The target was the putative host cell surface-exposed lipoprotein Ltp-like HTH region domain-containing protein from Oceanobacillus.

Target sequence, possibly a single domain: MSVSQENAIRQAESYLDFSAFSKSGLIEQLEYEGFSKEDATFAVENIEVDWRAQAVLHAESYLDFSGFSRSGLIDQLLYEGHSEADANYAAEQVGL

Starting nanobody, numbered sequentially along the chain: EVQLVESGGGLVQAGGSLRLSCVASGILIRYFKMAWYRQPPGNERDWVATIFYRLTKYADSVKGRFTVSRDNAKNTLYLQMNSLEPEDTATYYCWDDYGDIWGQGTLVTVSS

Computed backbone of the complex, before any changes:
Amino acid sequence: MSVSQENAIRQAESYLDFSAFSKSGLIEQLEYEGFSKEDATFAVENIEVDWRAQAVLHAESYLDFSGFSRSGLIDQLLYEGHSEADANYAAEQVGL
Amino acid sequence: EVQLVESGGGLVQAGGSLRLSCVASGILIRYFKMAWYRQPPGNERDWVATIFYRLTKYADSVKGRFTVSRDNAKNTLYLQMNSLEPEDTATYYCWDDYGDIWGQGTLVTVSS
């Protein structure tokens, strides 16, 4: 594992410790910091992330901020890059 | 490293409008909670508005007059201020939740 790959993993973990992300969103954030797409993708795939659980955490953060209808929440989660299956799962988990 | 740079402040007559900008680096603002605060002369910083993804909230004193928005392509947060009043006079700060940091601020002075 290269130093760049190790740094990308550490940075991805820092973002995930702070906030929920979709897989594609986390890769995009790492690329913005200057990691290559290859290193950002490696980092995100190397970390054992439950992306379905991330969708649930994302949904919880939205509901902590504002109220949502089920369809509104699902639309927001899809906008953030979560799969339709994970968005529907998350809506069920938060009681919508 | 997160950095925030505010601009767009100035002197404006009551009833006028200004648009403030906050250019961010180090994070994509699309993924993080961002806010505007203001510090009137001789007072504490007061919350003005928050944006979280496509969701916004406003302090009661600015509701209907101020609009927070962002341009993700430019990684820039905006505050559109309309119907300005002398009590809106303050240094306006952009804030980032992830880094818990502030920009240097931009002064808005509203004359009667």
């Amino acid at each position: 594992m290269s130093v760049s790959q190790e740094n990308a993993i550490r940075q991805a973990e820092s973002y995930l410790d702070f906030s929920a992300f979709s897989k594609s969103g986390l890769i995009e954030q790492l690329e913005y910091e200057g990691f290559s797409k290859e290193d950002a993708t490696f980092a995100v795939e190397n970390i054992e992330v439950d992306w379905r659980a991330q969708a649930v955490l994302h949904a919880e953060s939205y509901l902590d901020f504002s109220g949502f209808s089920r369809s509104g929440l699902i639309d927001q989660l899809l906008y953030e890059g979560h799969s339709e299956a994970d968005a529907n799962y998350a809506a069920e988990q938060v009681g919508l | 490293e997160v950095q925030l740079v505010e601009s767009g402040g100035g002197l404006v007559q009551a009833g006028g409008s200004l648009r403030l900008s906050c250019v961010a680096s180090g994070i994509l603002i699309r993924y993080f909670k961002m806010a505007w605060y203001r510090q009137p002369p001789g007072n504490e910083r007061d919350w003005v508005a928050t944006i979280f993804y496509r969701l916004t909230k406003y302090a009661d004193s600015v509701k209907g007059r101020f609009t927070v928005s962002r341009d993700n392509a430019k990684n820039t947060l905006y505050l559109q201020m309309n119907s300005l009043e002398p009590e809106d006079t303050a240094t306006y700060y952009c804030w980032d939740d992830y880094g818990d940091i502030w920009g240097q601020g931009t002064l808005v002075t509203v004359s009667s």

Every structure and outcome here came from computational prediction, and none from an experiment.

We began with R30E in CDR1 and D97M in CDR3, and predicted binding was weaker. The binder's Arg30 had lain against the target's Tyr79 and hydrogen-bonded to its backbone. Glutamate lost that hold and brought a negative charge close to the target's Glu28. Met97 only grazed the target's Phe18, where aspartate had packed. Repulsion was a plausible cause, though the mutations were not tested separately. The starting design remained the running best.

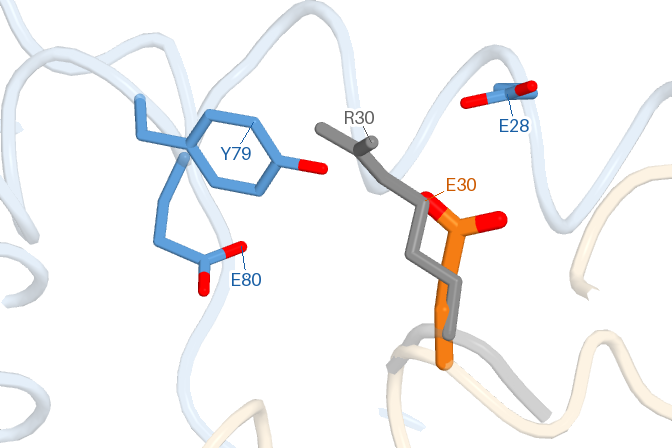
R30E near the target's Glu28, Tyr79 and Glu80, with the old side chain gray, the new one orange and target residues blue. These views use one predicted model apiece and draw its polar contacts as dashes; a bond that most other predictions lack is treated as absent in the text.

Next came F32W in CDR1 with Y98W in CDR3, which left predicted binding about the same. Like phenylalanine, the binder's Trp32 sat against the target's Tyr15, Phe18, Phe21 and Gln29, and it added a hydrogen bond to Gln29. Trp98 kept the packing on the target's Tyr15 and Phe18 but lost tyrosine's hydrogen bonds to Gln11 and Ser14. Gains and losses may have cancelled, and neither mutation was kept.

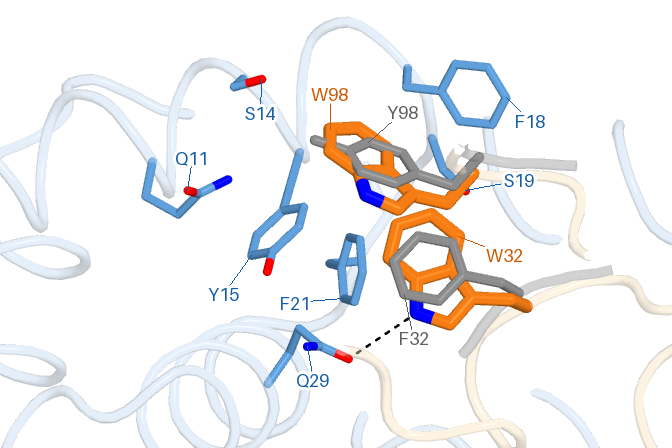
F32W and Y98W with the target's Gln11, Ser14, Tyr15, Phe18, Phe21 and Gln29.

The third step paired L28F in CDR1 with F52M in CDR2. Predicted binding hardly moved. The binder's Phe28 still rested on the target's helical Glu28 and Tyr32, but gave up leucine's packing and backbone hydrogen bond with Gln29. Met52 retained the target's Ser61 and Phe65 and also reached Tyr62. Both sites seemed to accept another sizeable hydrophobic side chain, and the running best stood.

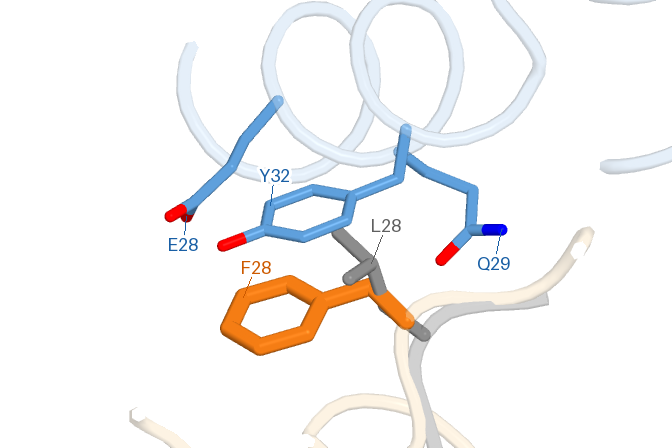
L28F beside the target's Glu28, Gln29 and Tyr32.

With Y98F alone, predicted binding was essentially unchanged. Removing the hydroxyl cost the hydrogen bonds to the target's Gln11 and Ser14, while the ring stayed on Tyr15 and Phe18. This suggested that the ring mattered more, perhaps because water can satisfy exposed polar groups equally well. Tyrosine stayed.

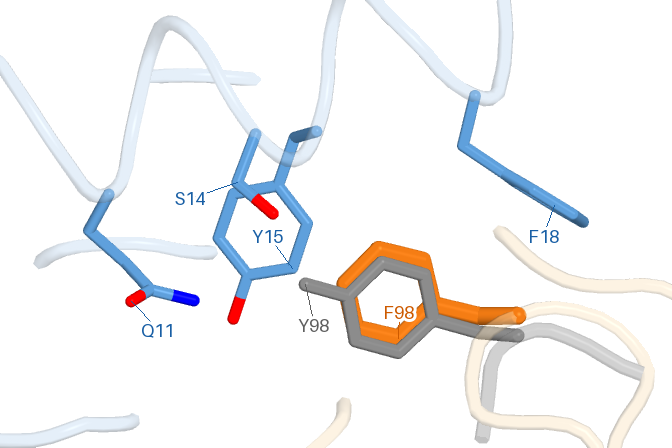
Y98F with the target's Gln11, Ser14, Tyr15 and Phe18.

Step five combined F32L with Y98R, and predicted binding was far weaker. The variant could not be placed on the target with confidence, so there were no new contacts to interpret. Both lost rings had packed against the target's Tyr15 and Phe18, and removing them together may have undone that aromatic cluster. The pair was dropped.

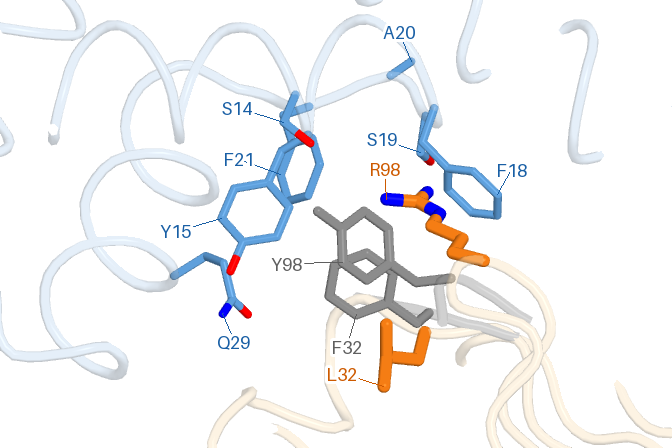
F32L and Y98R laid onto the earlier design's pose, near the target's Tyr15, Phe18, Phe21 and Gln29.

Then came Y53N in CDR2, which was predicted to strengthen binding. Tyrosine had hydrogen-bonded to the target's His58 and packed on His58, Tyr62 and Glu80. Asparagine instead hydrogen-bonded to Tyr62 and Glu80 and nestled against Tyr62 and Tyr79. The binder's Leu55 also gained contact with the target's Tyr62. A compact amide, able to donate and accept hydrogen bonds, apparently suited this spot between helices better than a bulky ring. This design became the running best.

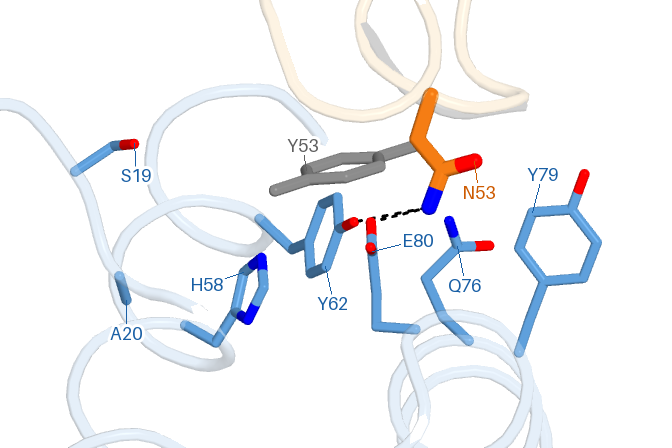
Y53N among the target's His58, Tyr62, Gln76, Tyr79 and Glu80.

From there, N53Y and L55N in CDR2 together weakened predicted binding. The restored tyrosine packed on the target's Tyr62, Gln76 and Tyr79 without asparagine's hydrogen bonds. The binder's Asn55 found a hydrogen bond to the target's Ser66 and stayed on Phe65, but lost leucine's contact with Tyr62 and Phe68. Either loss could have contributed, and both mutations were discarded.

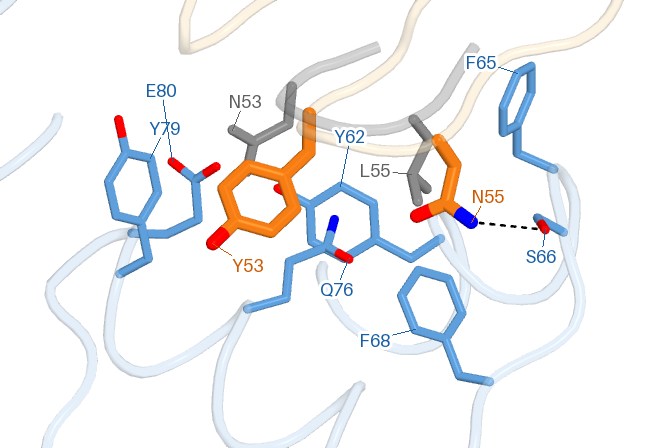
N53Y and L55N with the target's Tyr62, Phe65, Ser66, Phe68, Tyr79 and Glu80.

L55V made little difference to predicted binding. The shorter valine no longer reached the target's Tyr62 but still lay on Phe65 and the loop residue Phe68. Covering those rings with something hydrophobic appeared to be enough. Leucine was retained.

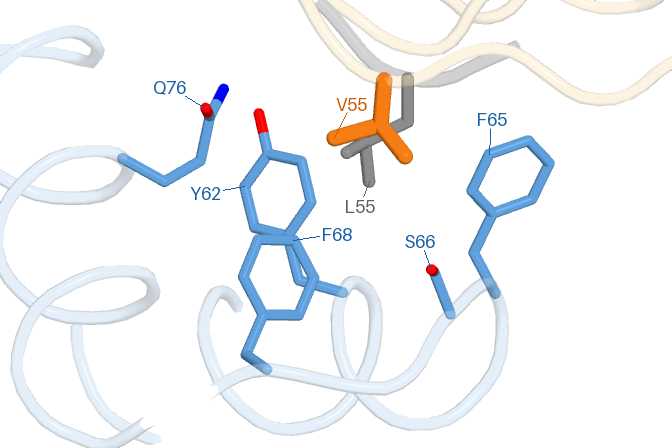
L55V against the target's Tyr62, Phe65 and Phe68.

The ninth step was Y31W in CDR1, and predicted binding came out weaker. Tyrosine had packed on the target's Phe21, Gly25 and Glu28, with a hydrogen bond to Glu28. Tryptophan kept the packing and extended it to Glu80, but the hydrogen bond disappeared, and the binder's neighbouring Phe32 came away from the target's Gln29. The extra surface seemingly did not repay those losses, so Tyr31 stayed.

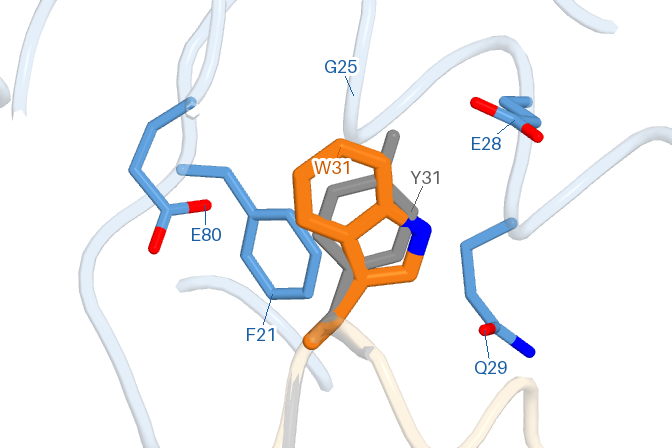
Y31W with the target's Phe21, Gly25, Glu28, Gln29 and Glu80.

I27Y, also in CDR1, was predicted to weaken binding. Both side chains only brushed the target's Tyr15, Gln29 and Tyr32, so local contacts did not explain the result. Elsewhere, the binder's Phe32 lost the target's Gln29, and the binder's Tyr98 lost its hydrogen bonds. The larger residue may have disturbed how the loops sat. It was not kept.

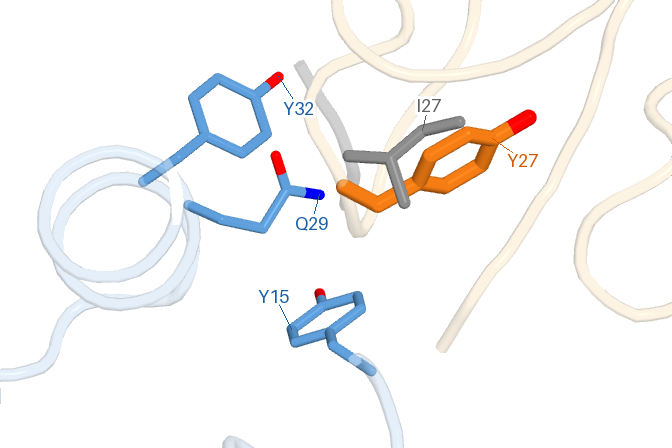
I27Y near the target's Tyr15, Gln29 and Tyr32.

With L28V, predicted binding was much weaker. Valine kept the backbone hydrogen bond to the target's Gln29 and the packing on Gln29 and Tyr32, but fell short of Glu28. Phenylalanine had reached Glu28 and been tolerated, so length may have mattered, as might valine's branching next to the backbone. The contacts alone did not account for so large an effect. Leucine remained.

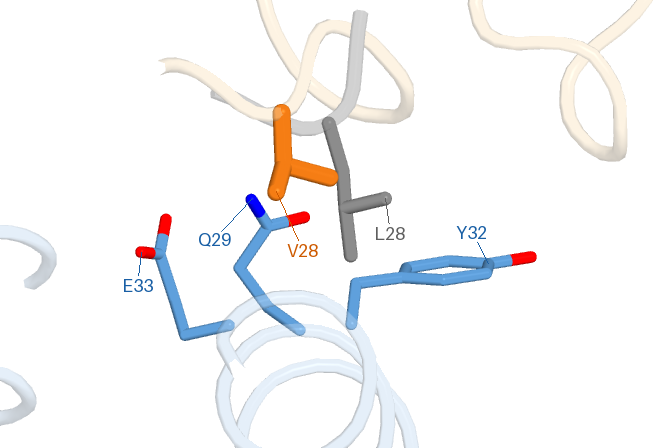
L28V by the target's Gln29, Tyr32 and Glu33, with the old binder laid onto the new pose.

Step twelve brought L28Q and Y31Q, for which predicted binding was weaker. The binder's Gln28 touched the target's Glu28 and Tyr32 but lost Gln29. Its Gln31 held only the target's Phe21, giving up Gly25 and Glu28. The binder's Arg30 formed a salt bridge to that glutamate, but flexible amides were probably poor substitutes for leucine and a ring along this helix. The running best was unchanged.

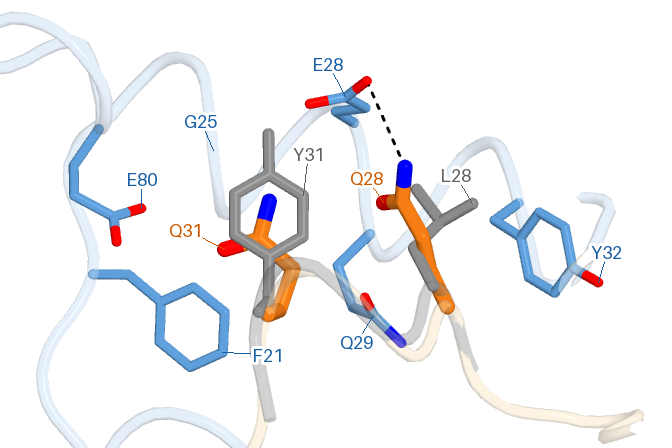
L28Q and Y31Q with the target's Phe21, Gly25, Glu28, Gln29 and Tyr32.

L55M left predicted binding roughly where it was. Methionine covered the target's Tyr62, Phe65 and Phe68 just as leucine had. Together with valine, this pointed to a site that accepted several hydrophobic shapes. The mutation was not carried forward.

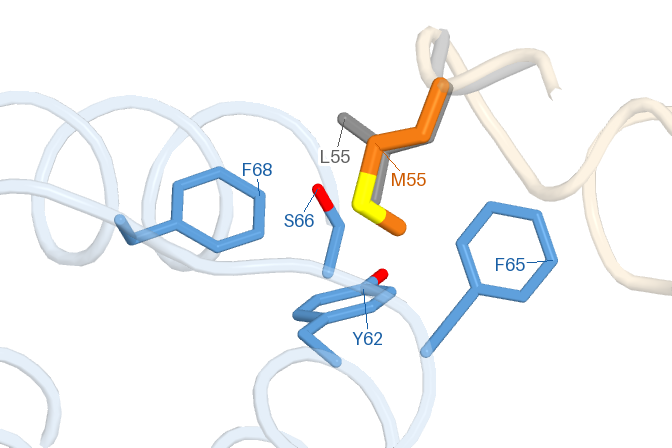
L55M against the target's Tyr62, Phe65 and Phe68.

R30V and F32M followed, and predicted binding became far weaker. Valine made no lasting contact where arginine had hydrogen-bonded to the backbone of the target's Tyr79. Methionine kept only the target's Tyr15, leaving Phe18, Phe21 and Gln29. A flexible chain probably filled that site less well than a flat ring, although the blame could not be divided. Both were set aside.

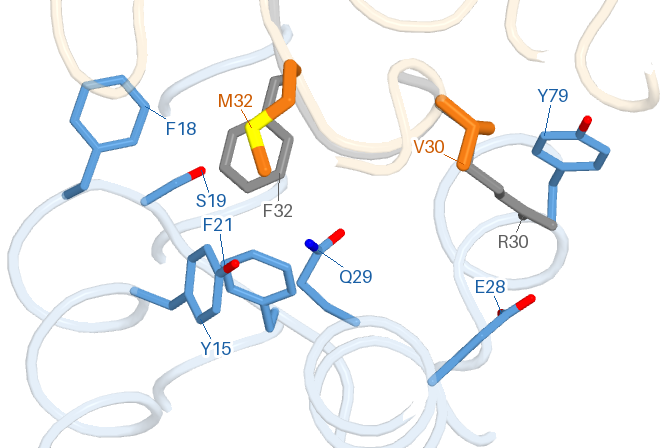
R30V and F32M with the target's Tyr15, Phe18, Phe21, Glu28, Gln29 and Tyr79.

Step fifteen joined G26S and F32W in CDR1, and predicted binding was stronger. Glycine had only skimmed the target, whereas the binder's Ser26 made a backbone hydrogen bond to the target's Gln29. Trp32 also hydrogen-bonded to Gln29 and spread across the target's Tyr15, Phe18, Ser19 and Phe21. The binder's Arg30 regained packing on the target's Tyr79, and its framework Asn75 settled against the target's Tyr32. Serine may have steadied the loop while tryptophan filled the aromatic site, but neither was tested alone. The pair entered the running best.

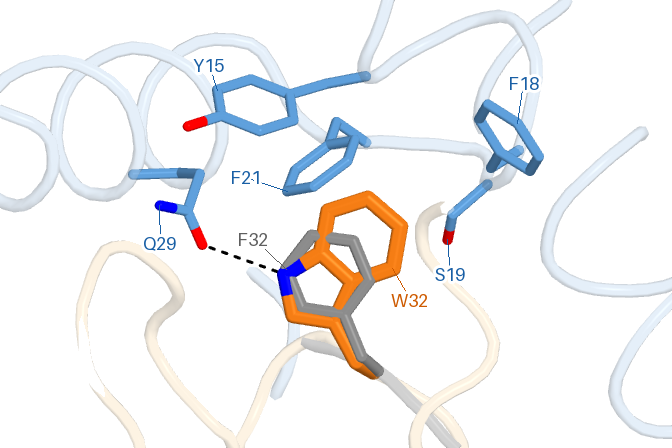
F32W among the target's Tyr15, Phe18, Ser19, Phe21 and Gln29.

On that background, Y31S was predicted to weaken binding greatly. Serine touched only the target's Phe21, losing the packing on Gly25 and Glu28 and the hydrogen bond to Glu28. The binder's Arg30 again formed a salt bridge to that glutamate and stopped packing on the target's Tyr79. Glycine leaves an open patch on a helix, and tyrosine seemed well sized to cover it while reaching the carboxylate. Tyr31 was kept.

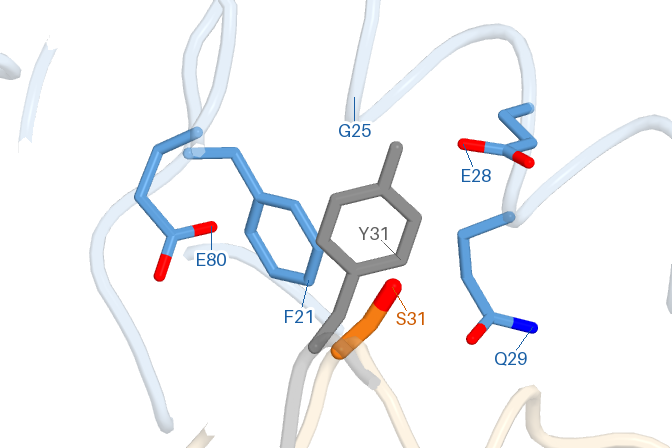
Y31S with the target's Phe21, Gly25 and Glu28.

For D97Y with Y98R in CDR3, predicted binding was far weaker. Aspartate had by now only grazed the target's Phe18, and tyrosine found no stable partner. The binder's Arg98 retained the target's Phe18 but lost Tyr15 and the hydrogen bonds to Gln11 and Ser14. Since phenylalanine had managed without those bonds, the missing ring at 98 was a likely contributor, though arginine was never tried alone. Neither mutation was adopted.

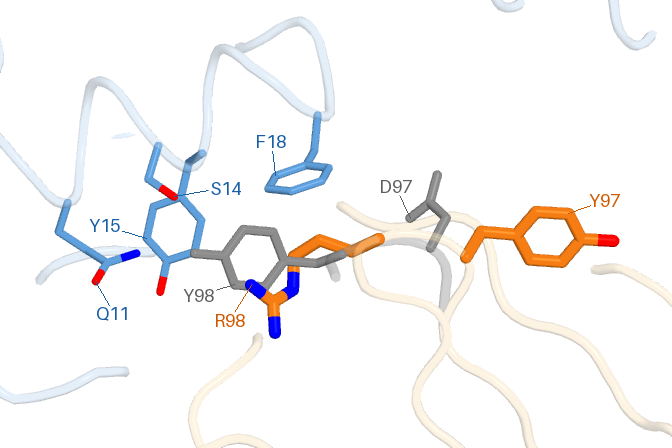
D97Y and Y98R near the target's Gln11, Ser14, Tyr15 and Phe18.

We then tried N53Y on its own, and predicted binding was weaker. Tyrosine packed on the target's Phe68, Gln76 and Tyr79 and hydrogen-bonded to Gln76, but gave up asparagine's bonds to Tyr62 and Glu80. The binder's Arg54 lost its hold on the target's Gln76 and Tyr79, and its Leu55 left Tyr62. The ring appeared to displace its neighbours, so asparagine stayed.

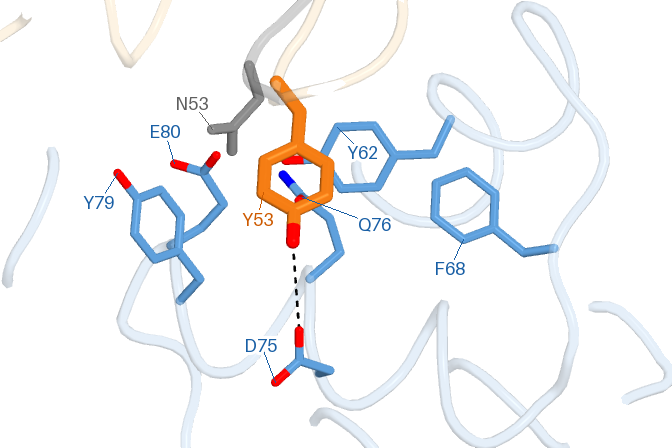
N53Y among the target's Tyr62, Phe68, Gln76, Tyr79 and Glu80.

The best design overall carried G26S, F32W and Y53N. Its modelled interface was confident, and its predicted binding was far stronger than that of the start.

Final sequence: EVQLVESGGGLVQAGGSLRLSCVASSILIRYWKMAWYRQPPGNERDWVATIFNRLTKYADSVKGRFTVSRDNAKNTLYLQMNSLEPEDTATYYCWDDYGDIWGQGTLVTVSS

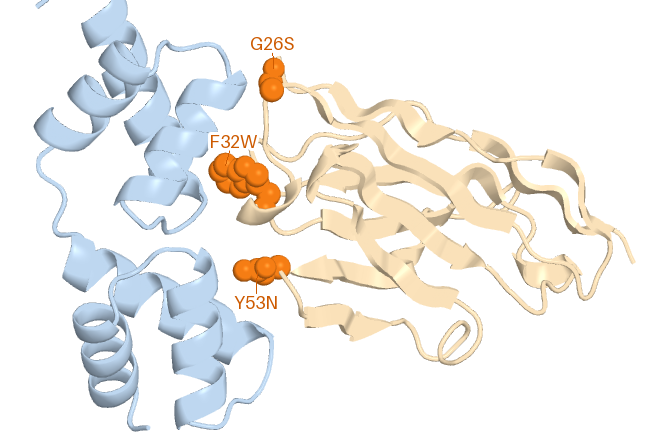
The final complex, with the target pale blue, the binder pale orange and side chains that differ from the start as orange spheres.

So what did this target want? Around its Tyr15, Phe18 and Phe21, the predictions favored aromatic rings at binder positions 32 and 98, with the hydroxyl at 98 dispensable. Along the target helix from Gly25 to Tyr32, they favored tyrosine at binder position 31 and a hydrophobic side chain with leucine's reach at 28. Ser26 and Trp32, both hydrogen-bonding to the target's Gln29, were favored as a pair.

In CDR2, the predictions favored asparagine at 53, bridging the target's Tyr62 and Glu80, and hydrophobic side chains at 52 and 55 over the target's Phe65. The binder's Arg30 held the target's Tyr79, and its Arg54, never varied, ended in a salt bridge with the target's Asp75.

The predictions argued against tyrosine at binder positions 27 or 53, valine at 28, and tryptophan or a small polar residue at 31. On the less certain evidence of paired mutations, they also disfavored replacing Arg30, including with an acid beside the target's Glu28, putting asparagine at 55, and giving up the rings at 32 or 98.